Design review of a minibinder against YbeY

The target was endoribonuclease YbeY from Desulfomonile tiedjei.

Target sequence: MEILINNRQKRIEIDLQELQKKTERILEDLGCNADTVVSIAVVDNPEMAELNFQYRGKEGPTNVLSFSQREGEIQSAHPHLLGDIVISADRAADDAQALNYTNDEMVLYLLIHGILHLVGYEHQEPSQAFTMEQMVEEIFRKFYPSLPE

Starting binder sequence: QEFIKPNEIDKLAALLGNFEYLRRRNPKITIKSVKRFVEKKGDKEIIRIIYEYSDGSKIEKVLRV

In silico complex, binder last:
């Protein structure tokens, strides 16, 4: 697996080796191939707001954006490239404080959310009995089993 | 069909790892165009982005929040 990490912010400290290891474990647990490539960018609110405006036409930042390659109509020459996940560190830190999580816990939570979008989890769960939120919680507890929610 | 403005293409593309992945394999690769398509299904908005590169390759992405 190839995990491309681009840390572009100074609001929070990111352990890149741990983030890579956790990402690899999540992708393996989801049954992704050993040649899977995923990109993670950790940005500040100004850069997230630019992405959000340019790609979604929405003003202001959001906490996570996912750019999924597996759902497109045009077949890529790079089928192992899963896509990109962009996380705002400013939003992660603010959300962590509001919800009484650590920064590392909140970043992981947003990362799992982004990965599930990339693998097309929402398309596989048409019933209300199966939600992306339940899968996020299940995966998150593998890393932090004693945390609520 | 909407276009992302040319002066924003290089900046936004530098954030996304698919361009870095391509540059590792072709260091001279550049972005020719980025096209944005918005499709509504009921209350849901589906945004597709098509990247075209200087080597003629294309990548399509679906944006999720």
């Amino acid at each position: 697996m190839e995990i491309l990490i681009n840390n572009r912010q100074k609001r929070i400290e990111i352990d890149l080796q741990e983030l890579q290891k956790k990402t690899e474990r999540i992708l393996e647990d989801l049954g992704c191939n050993a040649d899977t490539v995923v990109s993670i960018a950790v940005v500040d609110n100004p850069e997230m707001a630019e992405l959000n405006f340019q790609y979604r036409g929405k003003e202001g930042p959001t906490n996570v954006l996912s750019f999924s390659q597996r759902e497109g109509e045009i077949q890529s020459a790079h089928p192992h490239l899963l896509g990109d996940i962009v996380i705002s560190a400013d939003r992660a830190a603010d959300d962590a404080q509001a919800l009484n999580y650590t920064n590392d816990e909140m970043v992981l939570y947003l990362l799992i959310h982004g990965i599930l979008h990339l693998v097309g989890y929402e398309h596989q769960e048409p019933s209300q009995a199966f939600t992306m939120e339940q899968m996020v919680e299940e995966i998150f507890r593998k890393f932090y089993p004693s945390l609520p929610e | 069909q909407e276009f992302i403005k040319p002066n924003e293409i290089d900046k936004l593309a530098a954030l996304l790892g698919n361009f870095e992945y391509l540059r590792r394999r072709n260091p001279k690769i550049t972005i020719k165009s980025v096209k944005r398509f918005v499709e509504k299904k009921g209350d849901k908005e589906i945004i597709r982005i098509i990247y075209e590169y200087s080597d003629g390759s294309k990548i399509e992405k679906v944006l999720r929040v």

All structures and outcomes here are computed predictions, and none has been tested by experiment.

The first round made R36Q and I47V in the binder's first and second strands. R36 had lain against target Y55 and hydrogen-bonded to the backbone of Y55 and R56, while I47 had rested on R56. According to the prediction, the variant bound about as well as the starting design, which remained the running best. Q36 bonded to the target backbone at Q54 and Y55, and V47 only grazed Y55. Glutamine can also donate hydrogen bonds, which may explain why the charge seemed dispensable.

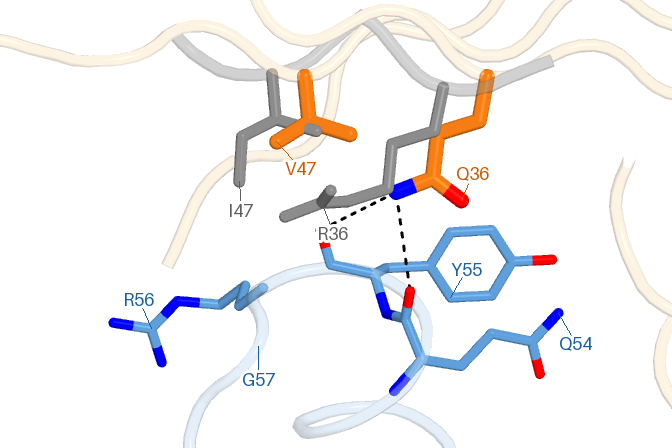
R36Q and I47V near target Q54, Y55, R56 and G57, with old side chains in gray, new ones in orange and target residues in blue. Dashes in these pictures mark polar contacts in a single prediction; the text goes by what most predictions agree on, which may be fewer bonds.

Round two combined K11N in the first helix with K44R in the second strand. K11 had formed a salt bridge with target E50, and K44 had no lasting contact. In this model, the pair appeared to leave binding essentially unchanged and was not kept. N11 lost the bridge and R44 merely brushed target E122 and Q124, suggesting that the bridge contributed little at this stage.

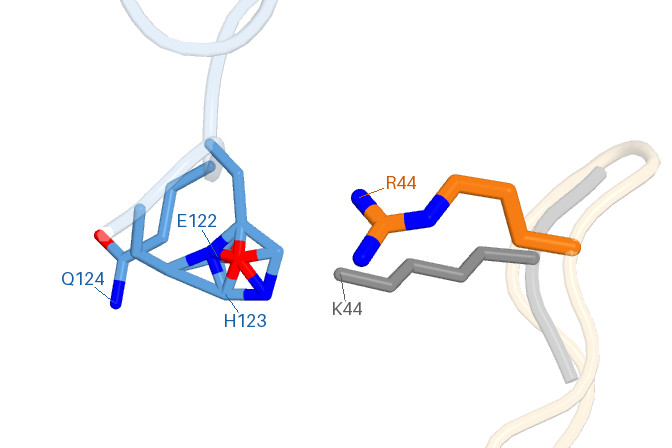
K44R near target E122, H123 and Q124.

Round three made L63R and R64S in the third strand. L63 had nestled among target Y55, R56, L65 and F67. R64 had paired backbones with target S66, formed a salt bridge with E71 and contacted H117 and H123. Given these substitutions, the variant was expected to fall far short of the running best, and it was dropped. The model could not place it reliably on the target. A charge in a largely hydrophobic site and the loss of arginine's reach were both plausible causes.

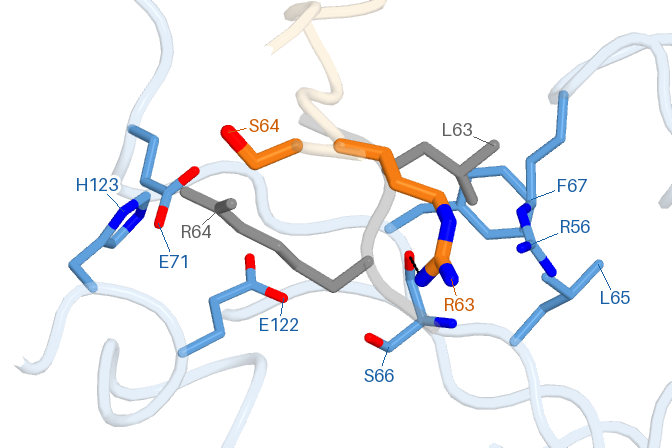
L63R and R64S with target R56, L65, S66, F67, E71, E122 and H123.

Round four made I47T and I49L in the second strand, where I47 had touched target R56 and I49 had sat against Y55 and F67. The prediction had this variant binding better, and it became the running best. L49 kept both aromatic partners, while T47 made only glancing contact. Elsewhere, binder E45 gained a salt bridge with target K58, and binder N18 a hydrogen bond to Q69. Leucine may have fitted the rings better, but its effect could not be separated from threonine's.

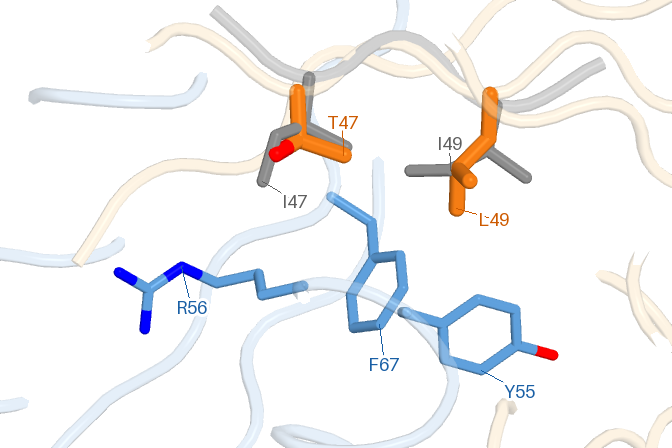
I49L and I47T beside target Y55, R56 and F67.

Round five tried L49V and Y51A in the same strand. L49 had contacted target Y55 and F67, which Y51 only skimmed. In the model, the pair appeared to weaken binding and was discarded. V49 reached Y55 but not F67, A51 made no lasting contact, and binder N18 lost its hold on target G83 and D84. The smaller side chains probably left the aromatic patch underfilled.

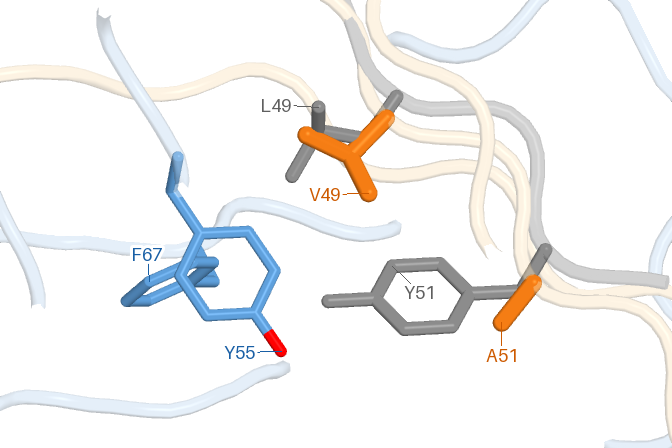
L49V and Y51A beside target Y55 and F67.

Round six made I50D in the second strand and L63Q in the third. I50 had leaned on target I74, and L63 had occupied the site around Y55 and F67. The variant was expected to bind far less well than the running best and was set aside. No dependable bound arrangement emerged. Both substitutions put polar groups against hydrophobic surface, where shedding water is costly. This echoed round three, although L63 was never changed alone.

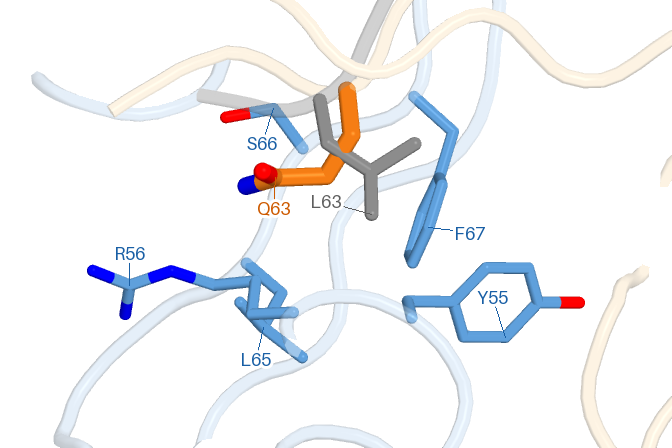
L63Q among target Y55, R56, L65, S66 and F67.

Round seven paired E8L in the first helix with S57E in the third strand. E8 had touched target Q54, and S57 had been at the fringe of A77. According to the prediction, the variant bound better than the running best, and both substitutions were carried forward. Their contacts hardly changed, though binder G17 gained a backbone hydrogen bond to target D84. Removing a negative charge near target E50 may have helped.

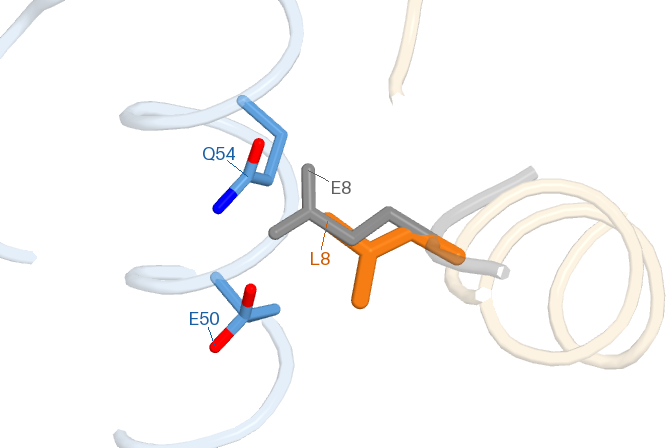
E8L near target E50 and Q54.

Round eight made L12Y and Y21R, one in each helix. L12 had lain against target L51, Q54 and Y55. Y21 had covered target E2, V37, H80 and L81, with a hydrogen bond to H80. In this model, the substitutions appeared to leave the binder worse at binding, so neither was kept. Y12 hydrogen-bonded to target E50 and R21 formed a salt bridge with E2, but contact with H80 and L81 vanished, and binder N18 slipped from target D84. The new polar links apparently did not repay those losses.

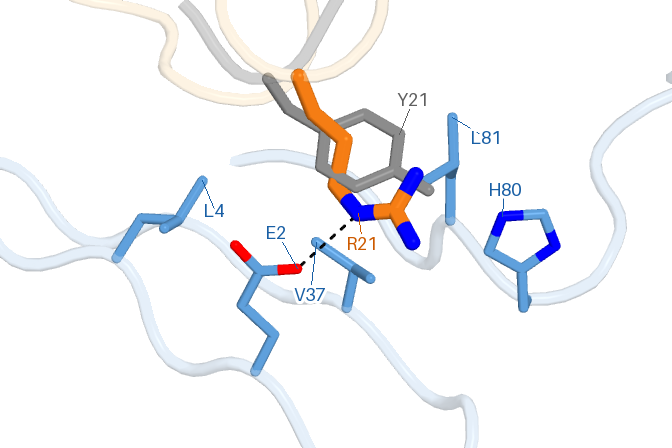
Y21R with target E2, L4, V37, H80 and L81.

Round nine tried A14T in the first helix and V62Y in the third strand. The backbone of A14 had bonded to target N6, while V62 had paired backbones with S68 and touched E71. The variant was expected to roughly equal the running best, which stayed in place. T14 scarcely met N6, and Y62 kept its contacts while adding target G72. Position 62 probably worked mainly through its backbone.

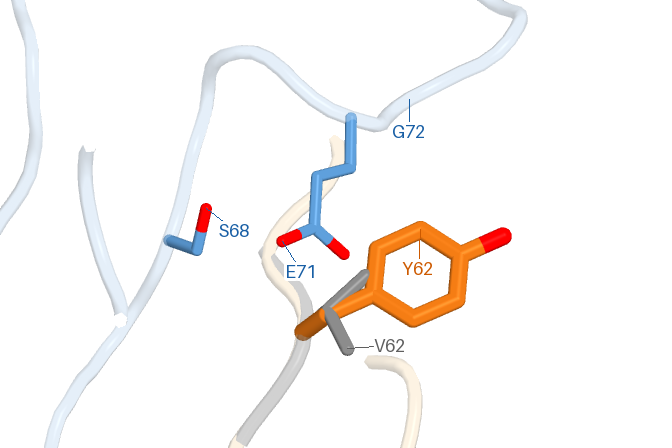
V62Y beside target S68, E71 and G72.

Round ten made K11A in the first helix and R48Q in the second strand. The old residues had only slight contact, with target E50 and G72 respectively. The prediction put binding below that of the running best, and the pair was dropped. A11 had no steady partner, Q48 grazed target R70, and binder E60 shifted from target G72 and E73 toward R70. That shift, or losing positive charge near an acidic surface, may have mattered, but the substituted residues' own contacts explained little.

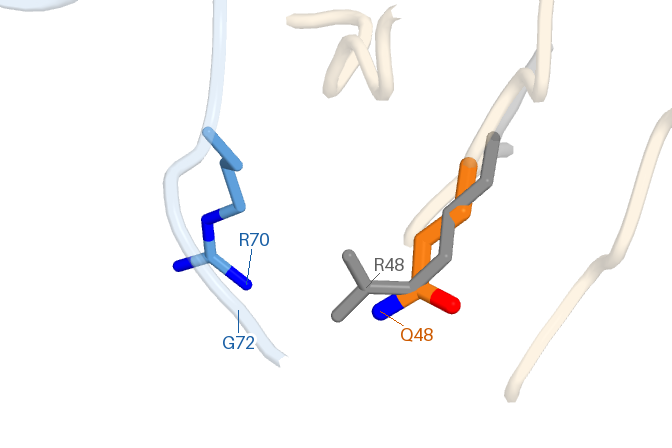
R48Q near target R70 and G72.

Round eleven made L8E and E57L. Binder L8 had rested on target Q54, and E57 had lightly met A77. In the model, these substitutions appeared to weaken binding and were not adopted. E8 sat close to the like-charged target E50, L57 lay against H78, and binder G17 lost its bond to target D84. This fitted the idea of repulsion at position 8, though position 57 had again changed alongside it.

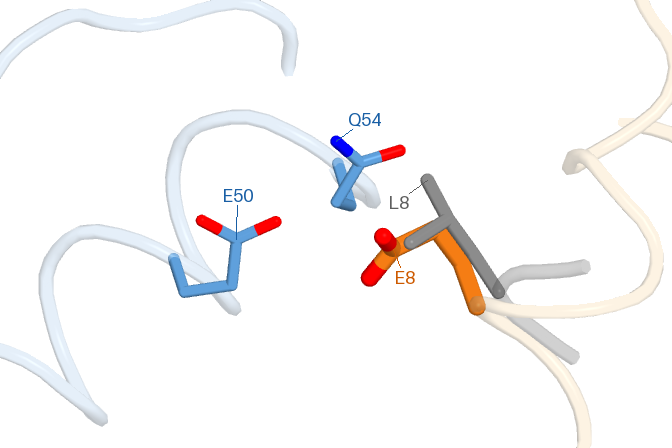
L8E near target E50 and Q54.

Round twelve combined L15K in the first helix with I59V in the third strand. L15 had contacted target R8 and L51, and I59 had contacted Q69. Given this pair, the variant was expected to surpass the running best, and it took that place. K15 still lay along L51 but added a salt bridge with target E47 and a backbone hydrogen bond to R8, while V59 kept Q69. Binder K11 also regained its bridge with target E50. Lysine plausibly suited this spot by offering both a hydrocarbon stem and a charged tip.

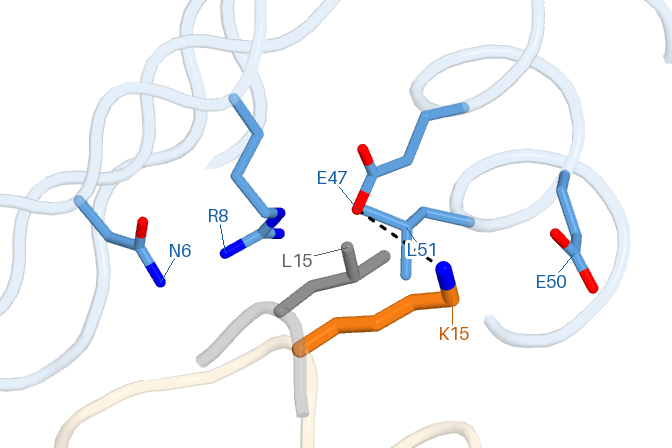
L15K among target N6, R8, E47, E50 and L51.

Round thirteen made K15L and, at the start of the second helix, G17A. K15 had engaged target R8, E47 and L51, and the backbone of G17 had bonded to S39 and D84. According to the prediction, the variant bound worse, and the running best stood. L15 could not form the E47 salt bridge. A17 touched target L4 and kept the S39 bond but lost the one to D84. Either loss could have been responsible.

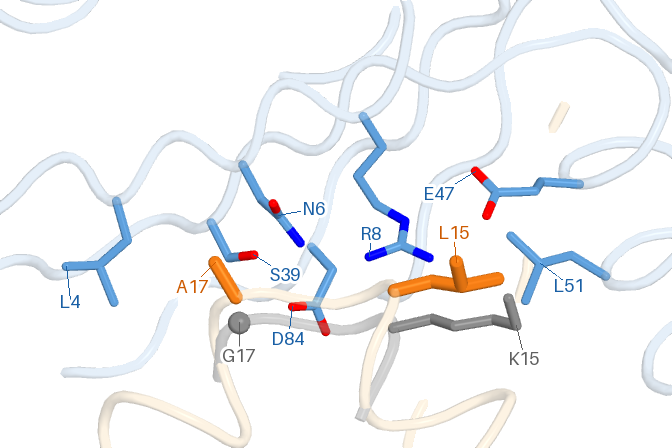
K15L and G17A with target L4, N6, R8, S39, E47, L51 and D84.

Round fourteen made E2D near the binder's N-terminus and N18L in its second helix. Binder E2 had no lasting contact, while N18 had hydrogen-bonded to target Q69, G83 and D84. In this model, the pair appeared to improve binding and was carried forward. D2 stayed off the interface. L18 kept the backbone bond to D84 and settled against target V37, V38, S39, L81, G83 and D84. Burying leucine on this largely nonpolar surface was the likelier source of the gain, though it was not tested alone.

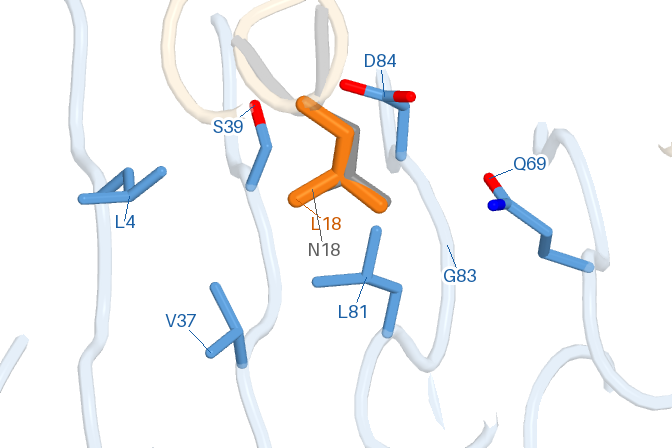
N18L among target L4, V37, S39, Q69, L81, G83 and D84.

Round fifteen tried K11R and A14S in the first helix. K11 had formed a salt bridge with target E50, and A14 no longer had a steady partner. The variant was expected to match the running best and was not kept. R11 preserved the bridge and S14 stayed clear of the target, so the interface chemistry was much the same.

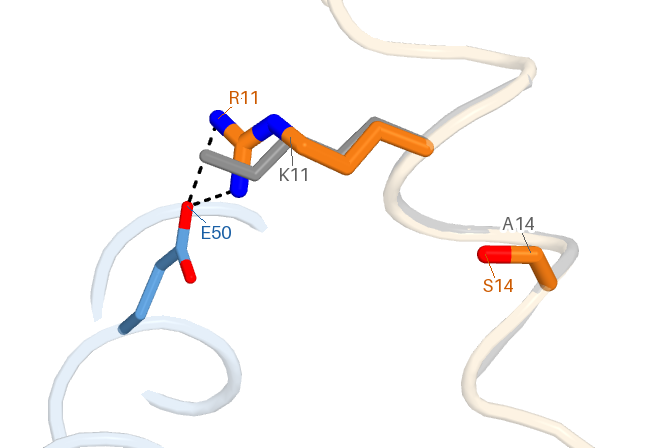
K11R and A14S near target E50.

Round sixteen made K15W and T47A. Binder K15 had bridged to target E47 while contacting R8 and L51, and T47 had skirted Y55 and R56. The prediction had the variant binding worse than the running best, and it was discarded. W15 spread over target R8, E47, E50 and L51 and hydrogen-bonded to E47, while A47 touched R56. As in round thirteen, losing the salt bridge was a plausible cause, though a second substitution again clouded the reading.

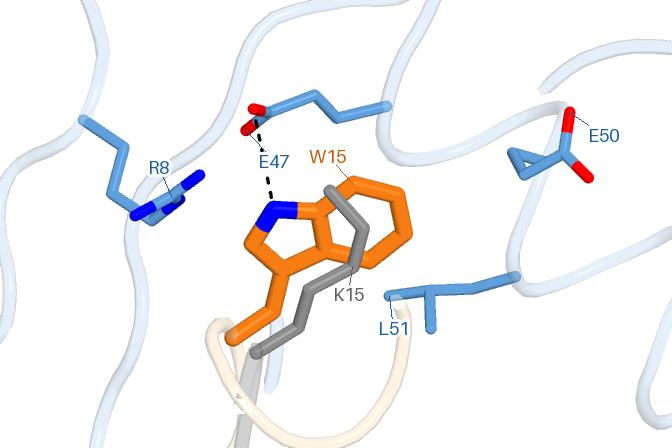
K15W with target R8, E47, E50 and L51.

Round seventeen made I50W in the second strand and V65W at the C-terminus. I50 had rested on target I74, and V65 had touched R56 while its backbone bonded to H113 and H117. In the model, the tryptophans appeared to weaken binding, and neither was retained. Both kept their side-chain partners, but the bond to H113 disappeared. The larger ring may have nudged the terminus out of position.

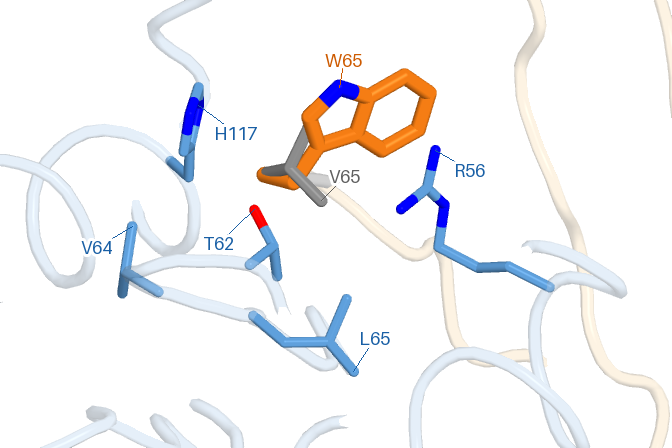
V65W with target R56, T62, V64, L65 and H117.

Round eighteen paired K11R with K32R in the first strand. K11 had been bridged to target E50, and K32 had no steady contact. The variant was expected to bind about as well as the running best, which was retained. R11 again held the bridge and R32 stayed off the target, suggesting that either basic residue could serve at position 11.

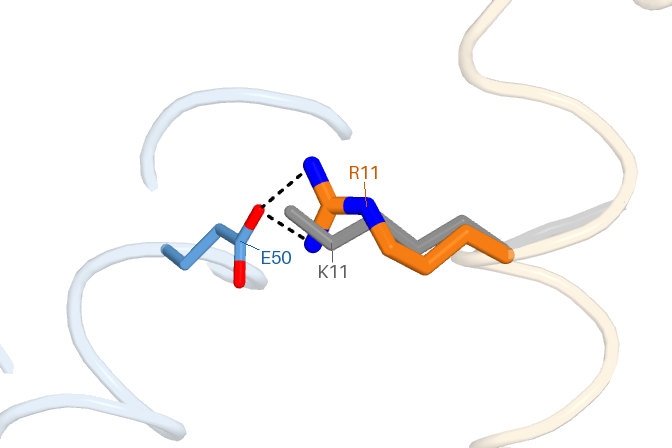
K11R beside target E50.

The best design overall came from round fourteen and carried E2D, E8L, L15K, N18L, I47T, I49L, S57E and I59V. It was predicted to bind far better than the start, with a confidently modelled interface.

Final binder sequence: QDFIKPNLIDKLAAKLGLFEYLRRRNPKITIKSVKRFVEKKGDKEITRLIYEYSDGEKVEKVLRV

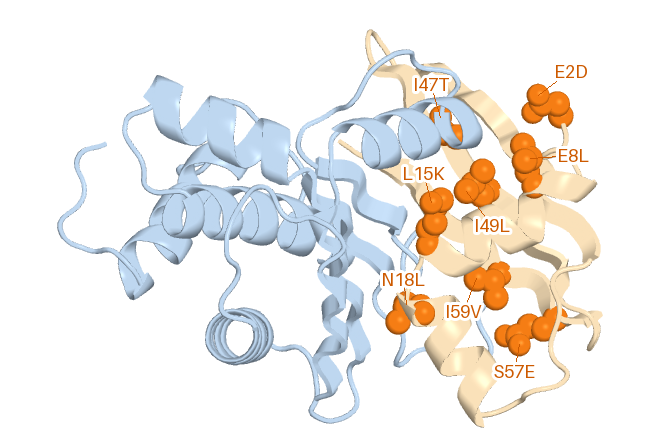
The final complex, with the target in pale blue, the binder in pale orange and the side chains that differ from the start as orange spheres.

The predictions favored hydrophobic cover for target Y55 and F67, supplied by binder L16, L49 and L63, with L12 also on Y55. They favored leucine at binder position 18 and tyrosine at 21 over the patch around target V37 and L81, and isoleucine at 50 against target I74. Backbone hydrogen bonds held these patches in register: binder 62 and 64 paired with target S68 and S66, G17 bonded to S39 and D84, and V65 to H113 and H117. The acidic target residues were best met with lysine at binder 15 for E47, lysine or arginine at 11 for E50 and arginine at 64 for E71 and E122, with position 8 left uncharged.

The predictions argued most strongly against the variants that made binder position 63 polar while also changing 50 or 64. They also disfavored those that shrank 49 and 51, restored glutamate at 8, replaced the lysine at 15, or brought in larger side chains at 12, 17, 50 or 65. Because substitutions always came in pairs, these preferences for individual positions remained inferences.